# Fitting a nanobody to a helical face of a SpoIIAA-like protein

The surface covered by this nanobody was a largely helical patch on a SpoIIAA-like protein from Flavobacteriaceae, where aromatic and aliphatic side chains lay alongside lysines. Every structure and every change in binding that I describe came from a computational model judging predicted interfaces, and nothing was measured.

The target sequence: MRIEDSIYKDKYVKKITIEIGELYFFERFIVSEINEGAHFTWTIAEKIINHAYDHYGKDIKVVYIANRINTYNINPQDWLNFYKERHHLEGLAIVAYTKLGLMNVVLEKIFTQTRLKKFNNLDDAIKWALSLEDSRNLKATNEF

The starting nanobody: EVQLVESGGGLVQAGGSLRLSCVASGITSNLDFAAWYRQPPGNERDWVATILGSFTGYADSVKGRFTVSRDNAKNTLYLQMNSLEPEDTATYYCWDARSEIWGQGTLVTVSS

Predicted complex (target, then binder):
């Protein structure tokens, strides 16, 4: 289900159109809806990270929800960049309406030691994202 | 500590083949997430190929000619280079994602 067709269409605070799709900025998490057959490059990821820093600040890790209405790929050239920078996320939710196939294994290997969870619906992914934001705040206050 | 040592470079005529090796030493890396880069003379380091477990990806300029592979038992990454062209002349480096270490490089020269 697309954000604009859901009960969440009035809940996001900012919508950004990028070359390969749409980003929906909620108070505490981001939802992406990427175009069919797109290449999710590291250059695009850097732009999204910069938008997140502008919106949330650099001191707050966010949960990113990939709402995979469409199928798209991460180029092998960029796998190393995503791996190296994986700790910028508090969590990664993948909402898949079809089997992920080979992408499932790639994502698990790239985002090792990161909170990655797969869902078949948007509601459960959003509930999970909100639960991580609360846990992250507790961890941040306990870091010495 | 992880150390990466490339070998197998040399002089080859255009149309020829070479097989590069990258041997990892250390207890923390098995090269299951690694890449080959190359640096042509006077240029920046360019991505060539990546391996992630059983999955591979290649730069367009080498696709169909180069094959990256790994030998688990020898802790070794390979780059099989076929149908070599003068434009493939470069120093080739392996990179291990998990340790973030480069090898020292091996020179490949392709003559016309």
């Amino acid at each position: 289900m697309r954000i604009e067709d859901s009960i969440y269409k009035d809940k996001y605070v900012k919508k950004i159109t990028i070359e390969i799709g749409e980003l929906y900025f909620f108070e505490r998490f981001i939802v992406s809806e990427i175009n069919e057959g797109a290449h999710f490059t590291w250059t695009i990821a850097e732009k999204i990270i910069n938008h997140a820093y502008d919106h949330y600040g650099k001191d707050i890790k966010v949960v990113y929800i990939a709402n995979r209405i469409n199928t798209y790929n991460i180029n092998p050239q960029d796998w190393l960049n995503f791996y190296k920078e994986r700790h910028h996320l508090e969590g990664l939710a993948i909402v898949a309406y079809t089997k992920l196939g080979l992408m499932n294994v790639v994502l698990e290997k790239i985002f090792t030691q990161t909170r990655l969870k797969k869902f078949n619906n948007l509601d459960d992914a959003i509930k999970w994202a909100l639960s991580l934001e609360d846990s992250r705040n507790l961890k941040a206050t306990n870091e010495f | 500590e992880v150390q990466l040592v490339e070998s197998g470079g040399g002089l080859v005529q255009a149309g020829g083949s070479l097989r590069l090796s990258c041997v990892a030493s250390g207890i923390t890396s098995n090269l299951d997430f690694a890449a080959w880069y190359r640096q042509p003379p006077g240029n920046e380091r360019d991505w060539v190929a990546t391996i992630l477990g059983s999955f591979t990806g290649y730069a367009d300029s080498v696709k169909g000619r180069f094959t990256v592979s790994r030998d688990n038992a020898k802790n070794t990454l390979y780059l099989q280079m076929n149908s070599l062209e003068p434009e493939d002349t470069a120093t080739y480096y392996c990179w291990d994602a998990r340790s973030e270490i480069w090898g020292q490089g091996t020179l490949v020269t392709v003559s016309s």

I number each chain sequentially, without an antibody numbering scheme. At the start, the binder's CDR1 residue Phe33 lay against target Trp79, Leu80 and Tyr83. In CDR2, Leu52 and Phe55 covered the stretch from target Trp79 toward Val106. Framework Trp47 met target Pro76 and Gln77, while framework Tyr37 and CDR3 Trp95 met Leu80, and CDR3 Ala97 met Tyr83.

Each design was made from, and compared with, the best one so far, which I call the template.

## 1. T50F

I flagged T50F as probably looser than the template in the prediction. The binder's Thr50, in CDR2, had only grazed target Pro76, Trp79 and Leu80. A phenyl ring might have filled that gap, but the model could not place this variant reliably, so I had no new contacts to read.

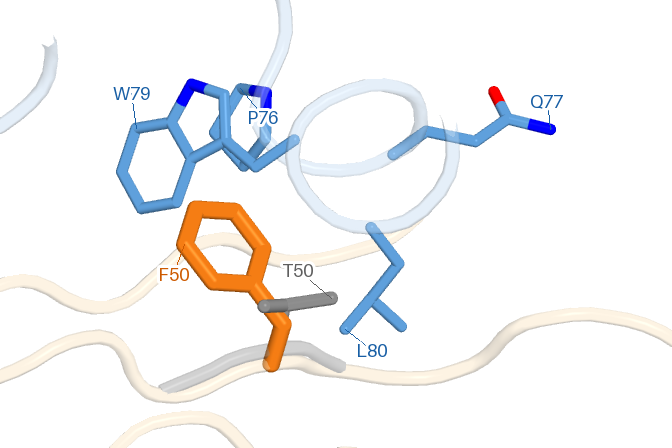
T50F laid onto the template's pose near target Pro76, Trp79 and Leu80, with the old side chain gray, the new one orange and target residues blue. Dashes in these pictures mark polar contacts in a single prediction; a bond that most other predictions lack is treated as absent in the text.

## 2. T50Y

Carrying T50Y, the binder formed a computed interaction that was weaker than the template's. Tyrosine offered a hydroxyl, as threonine had, yet the pose was again uncertain. I inferred that the space beside target Trp79 and Leu80 might be too tight for a ring.

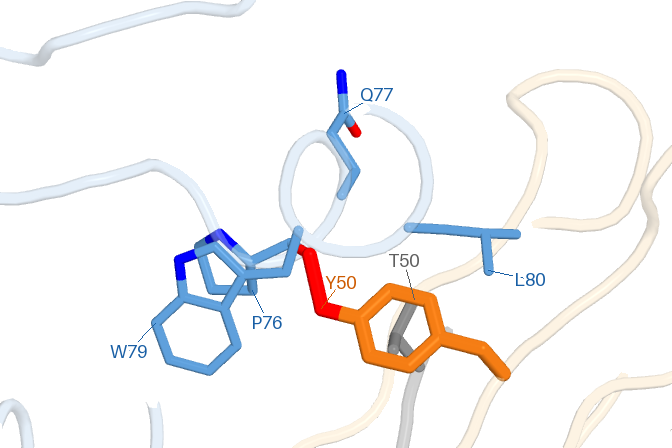
T50Y beside target Pro76, Gln77, Trp79 and Leu80.

## 3. G57L

The way I saw it, G57L was a loss for predicted binding. The binder's Gly57, in CDR2, had just brushed target Pro76, and the leucine variant gave no dependable pose. Glycine takes little room and permits unusual backbone angles, and either property could have mattered.

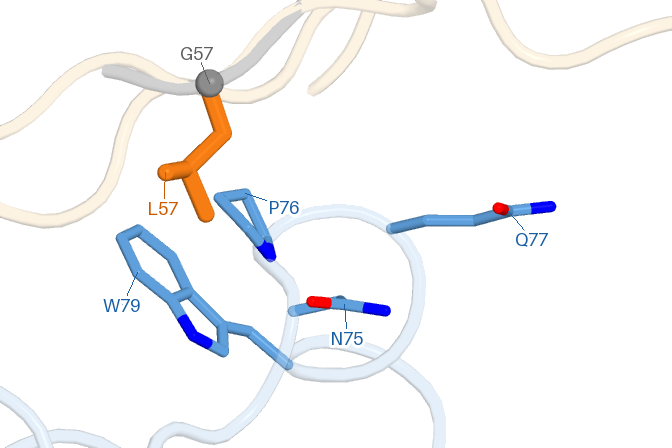
G57L laid onto the template's pose near target Asn75, Pro76, Gln77 and Trp79.

## 4. F33V/L52W

Seemingly, the F33V/L52W variant's modelled affinity was lower than the template's. It removed the binder's ring from target Trp79, Leu80 and Tyr83, and put a bulky indole where Leu52 had met Trp79, Val106 and Lys109. With no trustworthy pose and two simultaneous replacements, I could not assign the loss to either.

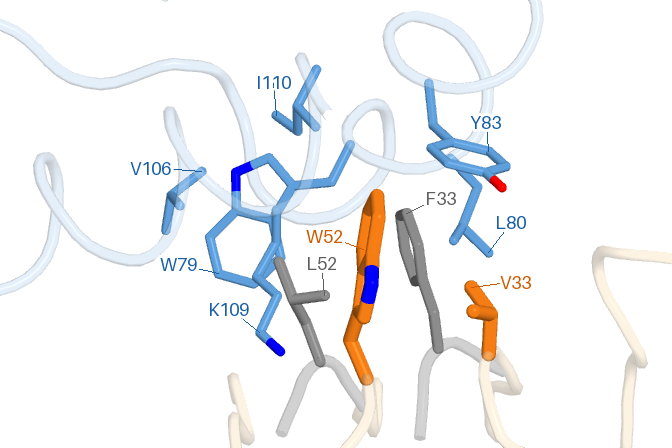
F33V/L52W with target Trp79, Leu80, Tyr83, Val106, Lys109 and Ile110.

## 5. T50A

T50A earned a flag as probably looser in the model. Trimming the binder's Thr50 left the pose unresolved, just as enlarging it had, so crowding could not explain all three results. Threonine's small, branched, polar side chain perhaps suited the space near target Leu80, or supported CDR2 itself.

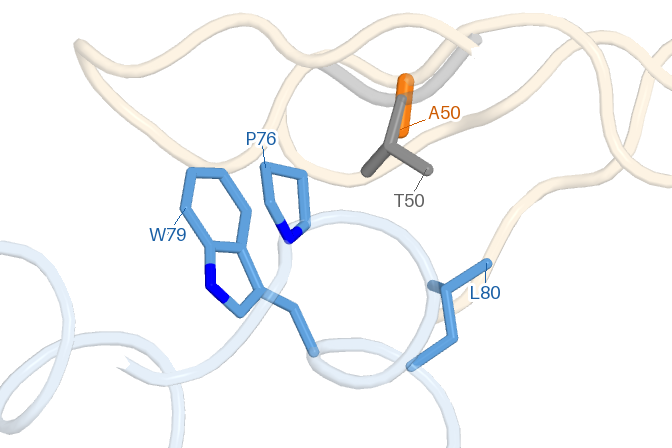
T50A laid onto the template's pose beside target Pro76, Trp79 and Leu80.

## 6. A97Y

With A97Y aboard, the binder's predicted interaction was weaker than the template's. The methyl group of its Ala97 had rested on target Tyr83, whereas the tyrosine variant found no convincing placement. I suspected that a large side chain held CDR3 away from the helix.

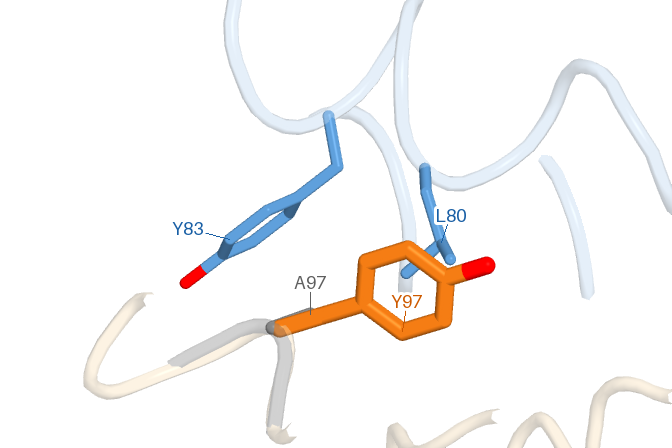
A97Y laid onto the template's pose near target Leu80 and Tyr83.

## 7. L52M/W95F

As I read it, L52M/W95F was a gain for predicted binding, and it became the template. The binder's Met52 kept leucine's contacts with target Trp79, Val106 and Lys109, and added Ile110. Phe95 still lay against target Leu80, as the larger tryptophan had. Methionine's longer, flexible chain plausibly reached further across the hydrophobic surface, but neither replacement was tested alone, so the credit belonged to the pair.

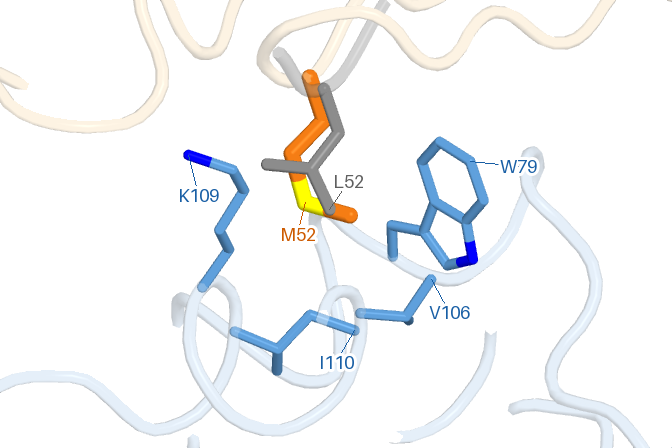
L52M with target Trp79, Val106, Lys109 and Ile110.

## 8. A97L

The A97L variant's computed affinity appeared far lower than the new template's. Alanine's contact with target Tyr83 gave way to an uncertain pose. Leucine is neither aromatic nor polar, which suggested that bulk was the trouble at this binder position.

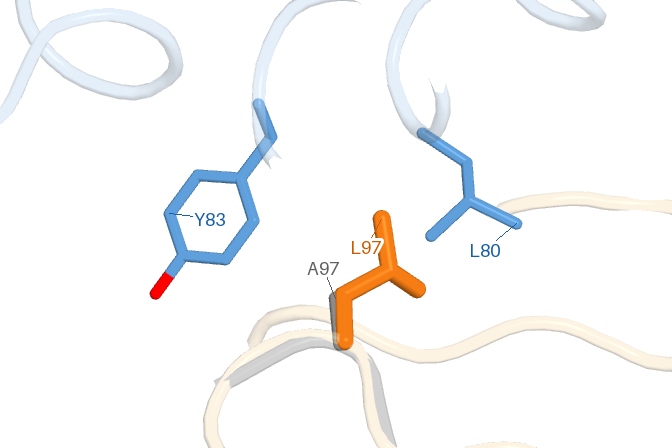
A97L beside target Leu80 and Tyr83.

## 9. F33W

I marked F33W as probably far looser than the template, going by the model. The binder's Phe33 had fitted against target Trp79, Leu80 and Tyr83, but no reliable complex emerged with tryptophan. Its fused rings may have been too wide for that central spot.

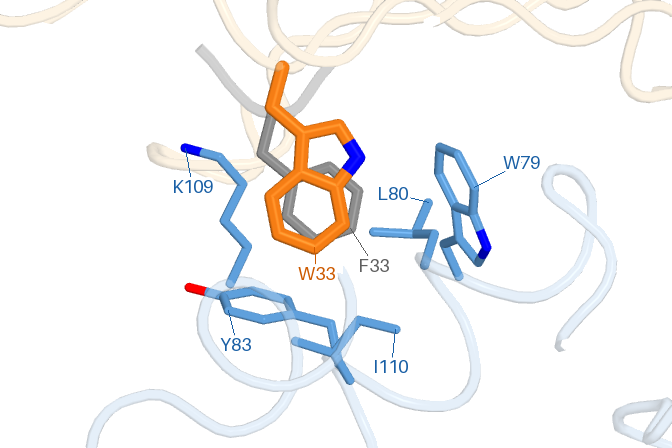
F33W among target Trp79, Leu80, Tyr83, Lys109 and Ile110.

## 10. R98I

Carrying R98I, the binder made a weaker modelled interaction than the template did. Its CDR3 residue Arg98 had lightly touched target Tyr83, Lys109 and Thr112, and isoleucine retained only the glancing contact with Tyr83. A salt bridge appeared between binder Asp32 and target Lys109, but evidently did not compensate. Arginine's reach and polarity may have suited this edge, although such faint contacts explained little.

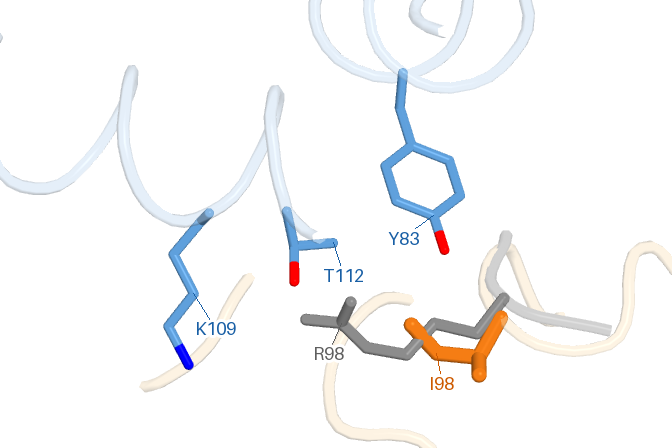
R98I near target Tyr83, Lys109 and Thr112.

## 11. F95Y/A97F

To my eye, F95Y/A97F was a large loss for predicted binding. It added a hydroxyl to the binder ring that met target Leu80, and placed a new ring where alanine met Tyr83. The model settled on no credible arrangement, and this design alone could not separate the two effects.

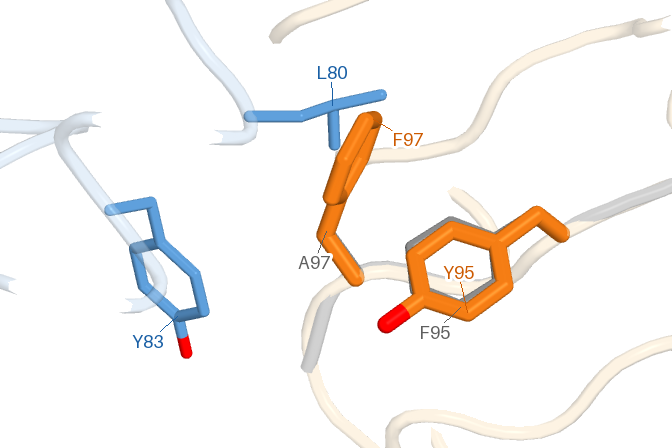
F95Y/A97F laid onto the template's pose beside target Leu80 and Tyr83.

## 12. A97F

Seemingly, the A97F variant's predicted affinity was far lower than the template's. Replacing the methyl group next to target Tyr83 was enough to leave the pose in doubt, so the previous result said little about F95Y. Tyrosine, leucine and phenylalanine had all fared worse than alanine at binder position 97, consistent with a shortage of room.

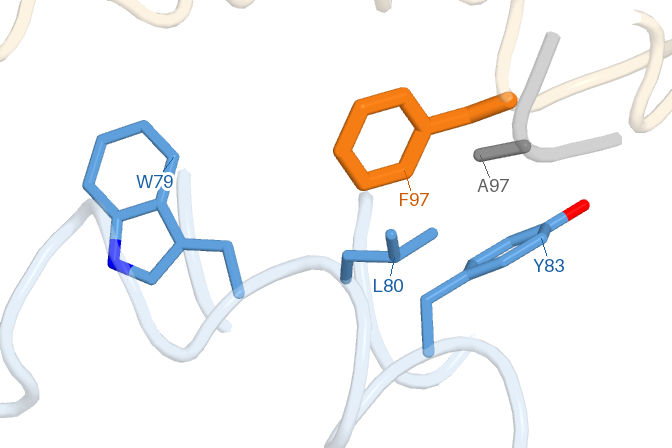
A97F with target Trp79, Leu80 and Tyr83.

## 13. F33Y

I flagged F33Y as probably far tighter in the prediction, and it became the template, carrying L52M/W95F along. The binder's Tyr33 kept contact with target Leu80 and Tyr83, gave up Trp79, and both leaned on Lys109 and formed a hydrogen bond to its backbone.

The neighbours shifted too. Binder Thr50 and Ala97 now packed against target Leu80, Tyr37 lost it, and Phe95 moved from Leu80 to Lys84. I inferred that the hydroxyl anchored a slightly different seating while preserving the single ring, a combination that neither valine nor tryptophan offered.

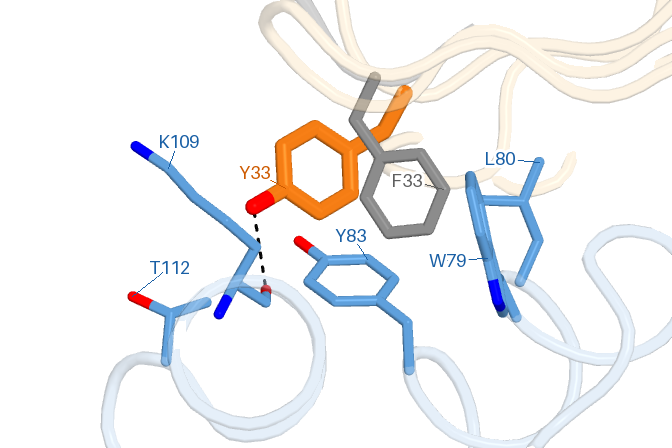
F33Y among target Trp79, Leu80, Tyr83, Lys109 and Thr112.

## 14. F55L

Carrying F55L, the binder formed a computed interaction stronger than the template's, and this design took over that role. In the outgoing template, binder Phe55 had contacted target Trp79, Leu102, Val105, Val106 and Lys109. Leucine kept all but Leu102. The contacts alone did not explain the gain, though a smaller aliphatic side chain may have nested more comfortably against the valines.

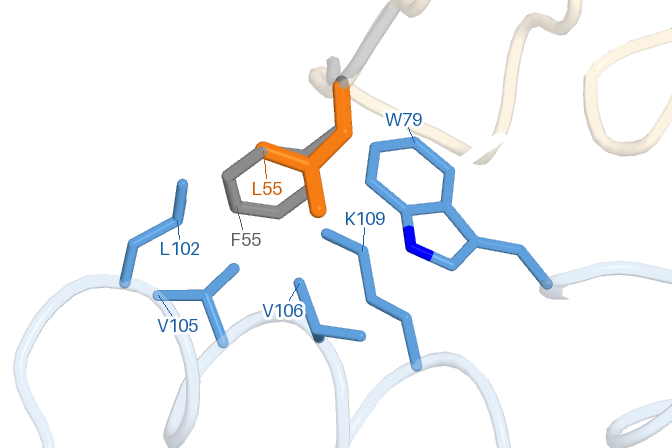
F55L with target Trp79, Leu102, Val105, Val106 and Lys109.

## 15. I51W

The way I saw it, I51W was a non-event for predicted binding, so the template stayed. The binder's Ile51, in CDR2, had scarcely reached target Leu80, and tryptophan made no consistent contact with the target. The backbone of binder Gly53 gained a hydrogen bond to target Lys109, without a net benefit.

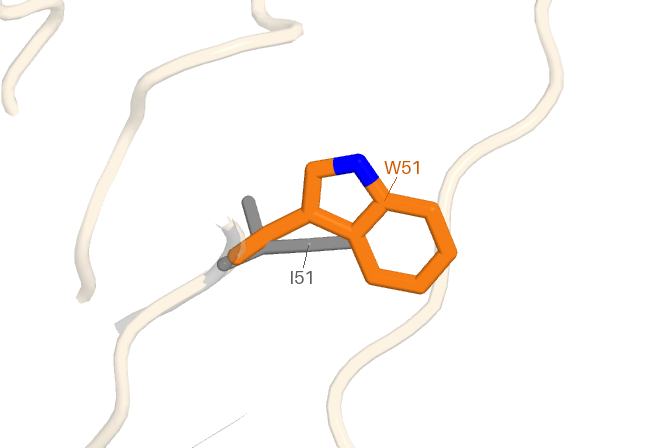
I51W, with no target residue close enough to be drawn.

## What this target wanted

The best design overall was design 14, carrying F33Y/L52M/F55L/W95F. Its predicted binding was far better than that of the starting nanobody, and its interface was modelled with confidence.

The final sequence: EVQLVESGGGLVQAGGSLRLSCVASGITSNLDYAAWYRQPPGNERDWVATIMGSLTGYADSVKGRFTVSRDNAKNTLYLQMNSLEPEDTATYYCFDARSEIWGQGTLVTVSS

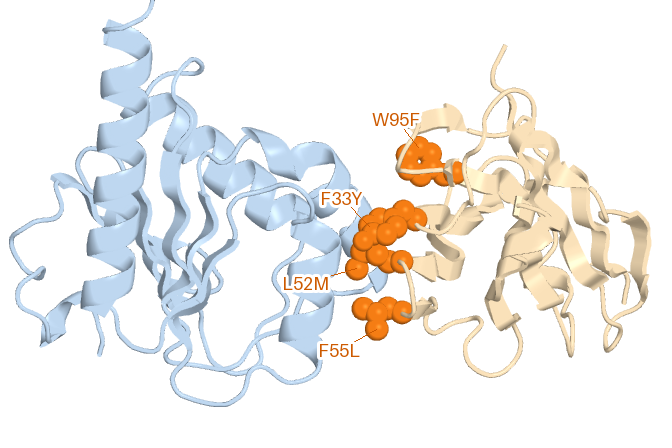
The final complex, with the target pale blue, the binder pale orange and the side chains that differ from the start as orange spheres.

The predictions favored a binder with tyrosine at position 33, its ring against target Leu80 and Tyr83 and a hydrogen bond reaching the Lys109 backbone. In CDR2 they favored aliphatic side chains: Met52 spanning target Trp79, Leu80, Val106, Lys109 and Ile110, and Leu55 against Trp79, Val105, Val106 and Lys109. Met52 was supported only jointly with Phe95, which ended up against target Lys84.

Close to target Leu80, the predictions preferred the binder's small Thr50 and Ala97, and they kept Gly57. Around the rim, binder Arg98 finished with a hydrogen bond to target Tyr83. Binder Trp47 covered target Pro76 and Gln77, and binder Glu100 lay against target Lys84, though neither was varied.

On this evidence, the changes to avoid in the binder were bulk at positions 57 and 97, rings or alanine at 50, tryptophan at 33 and isoleucine at 98. The model favored a close fit over sheer hydrophobic size, and its largest single gain came from adding one hydroxyl.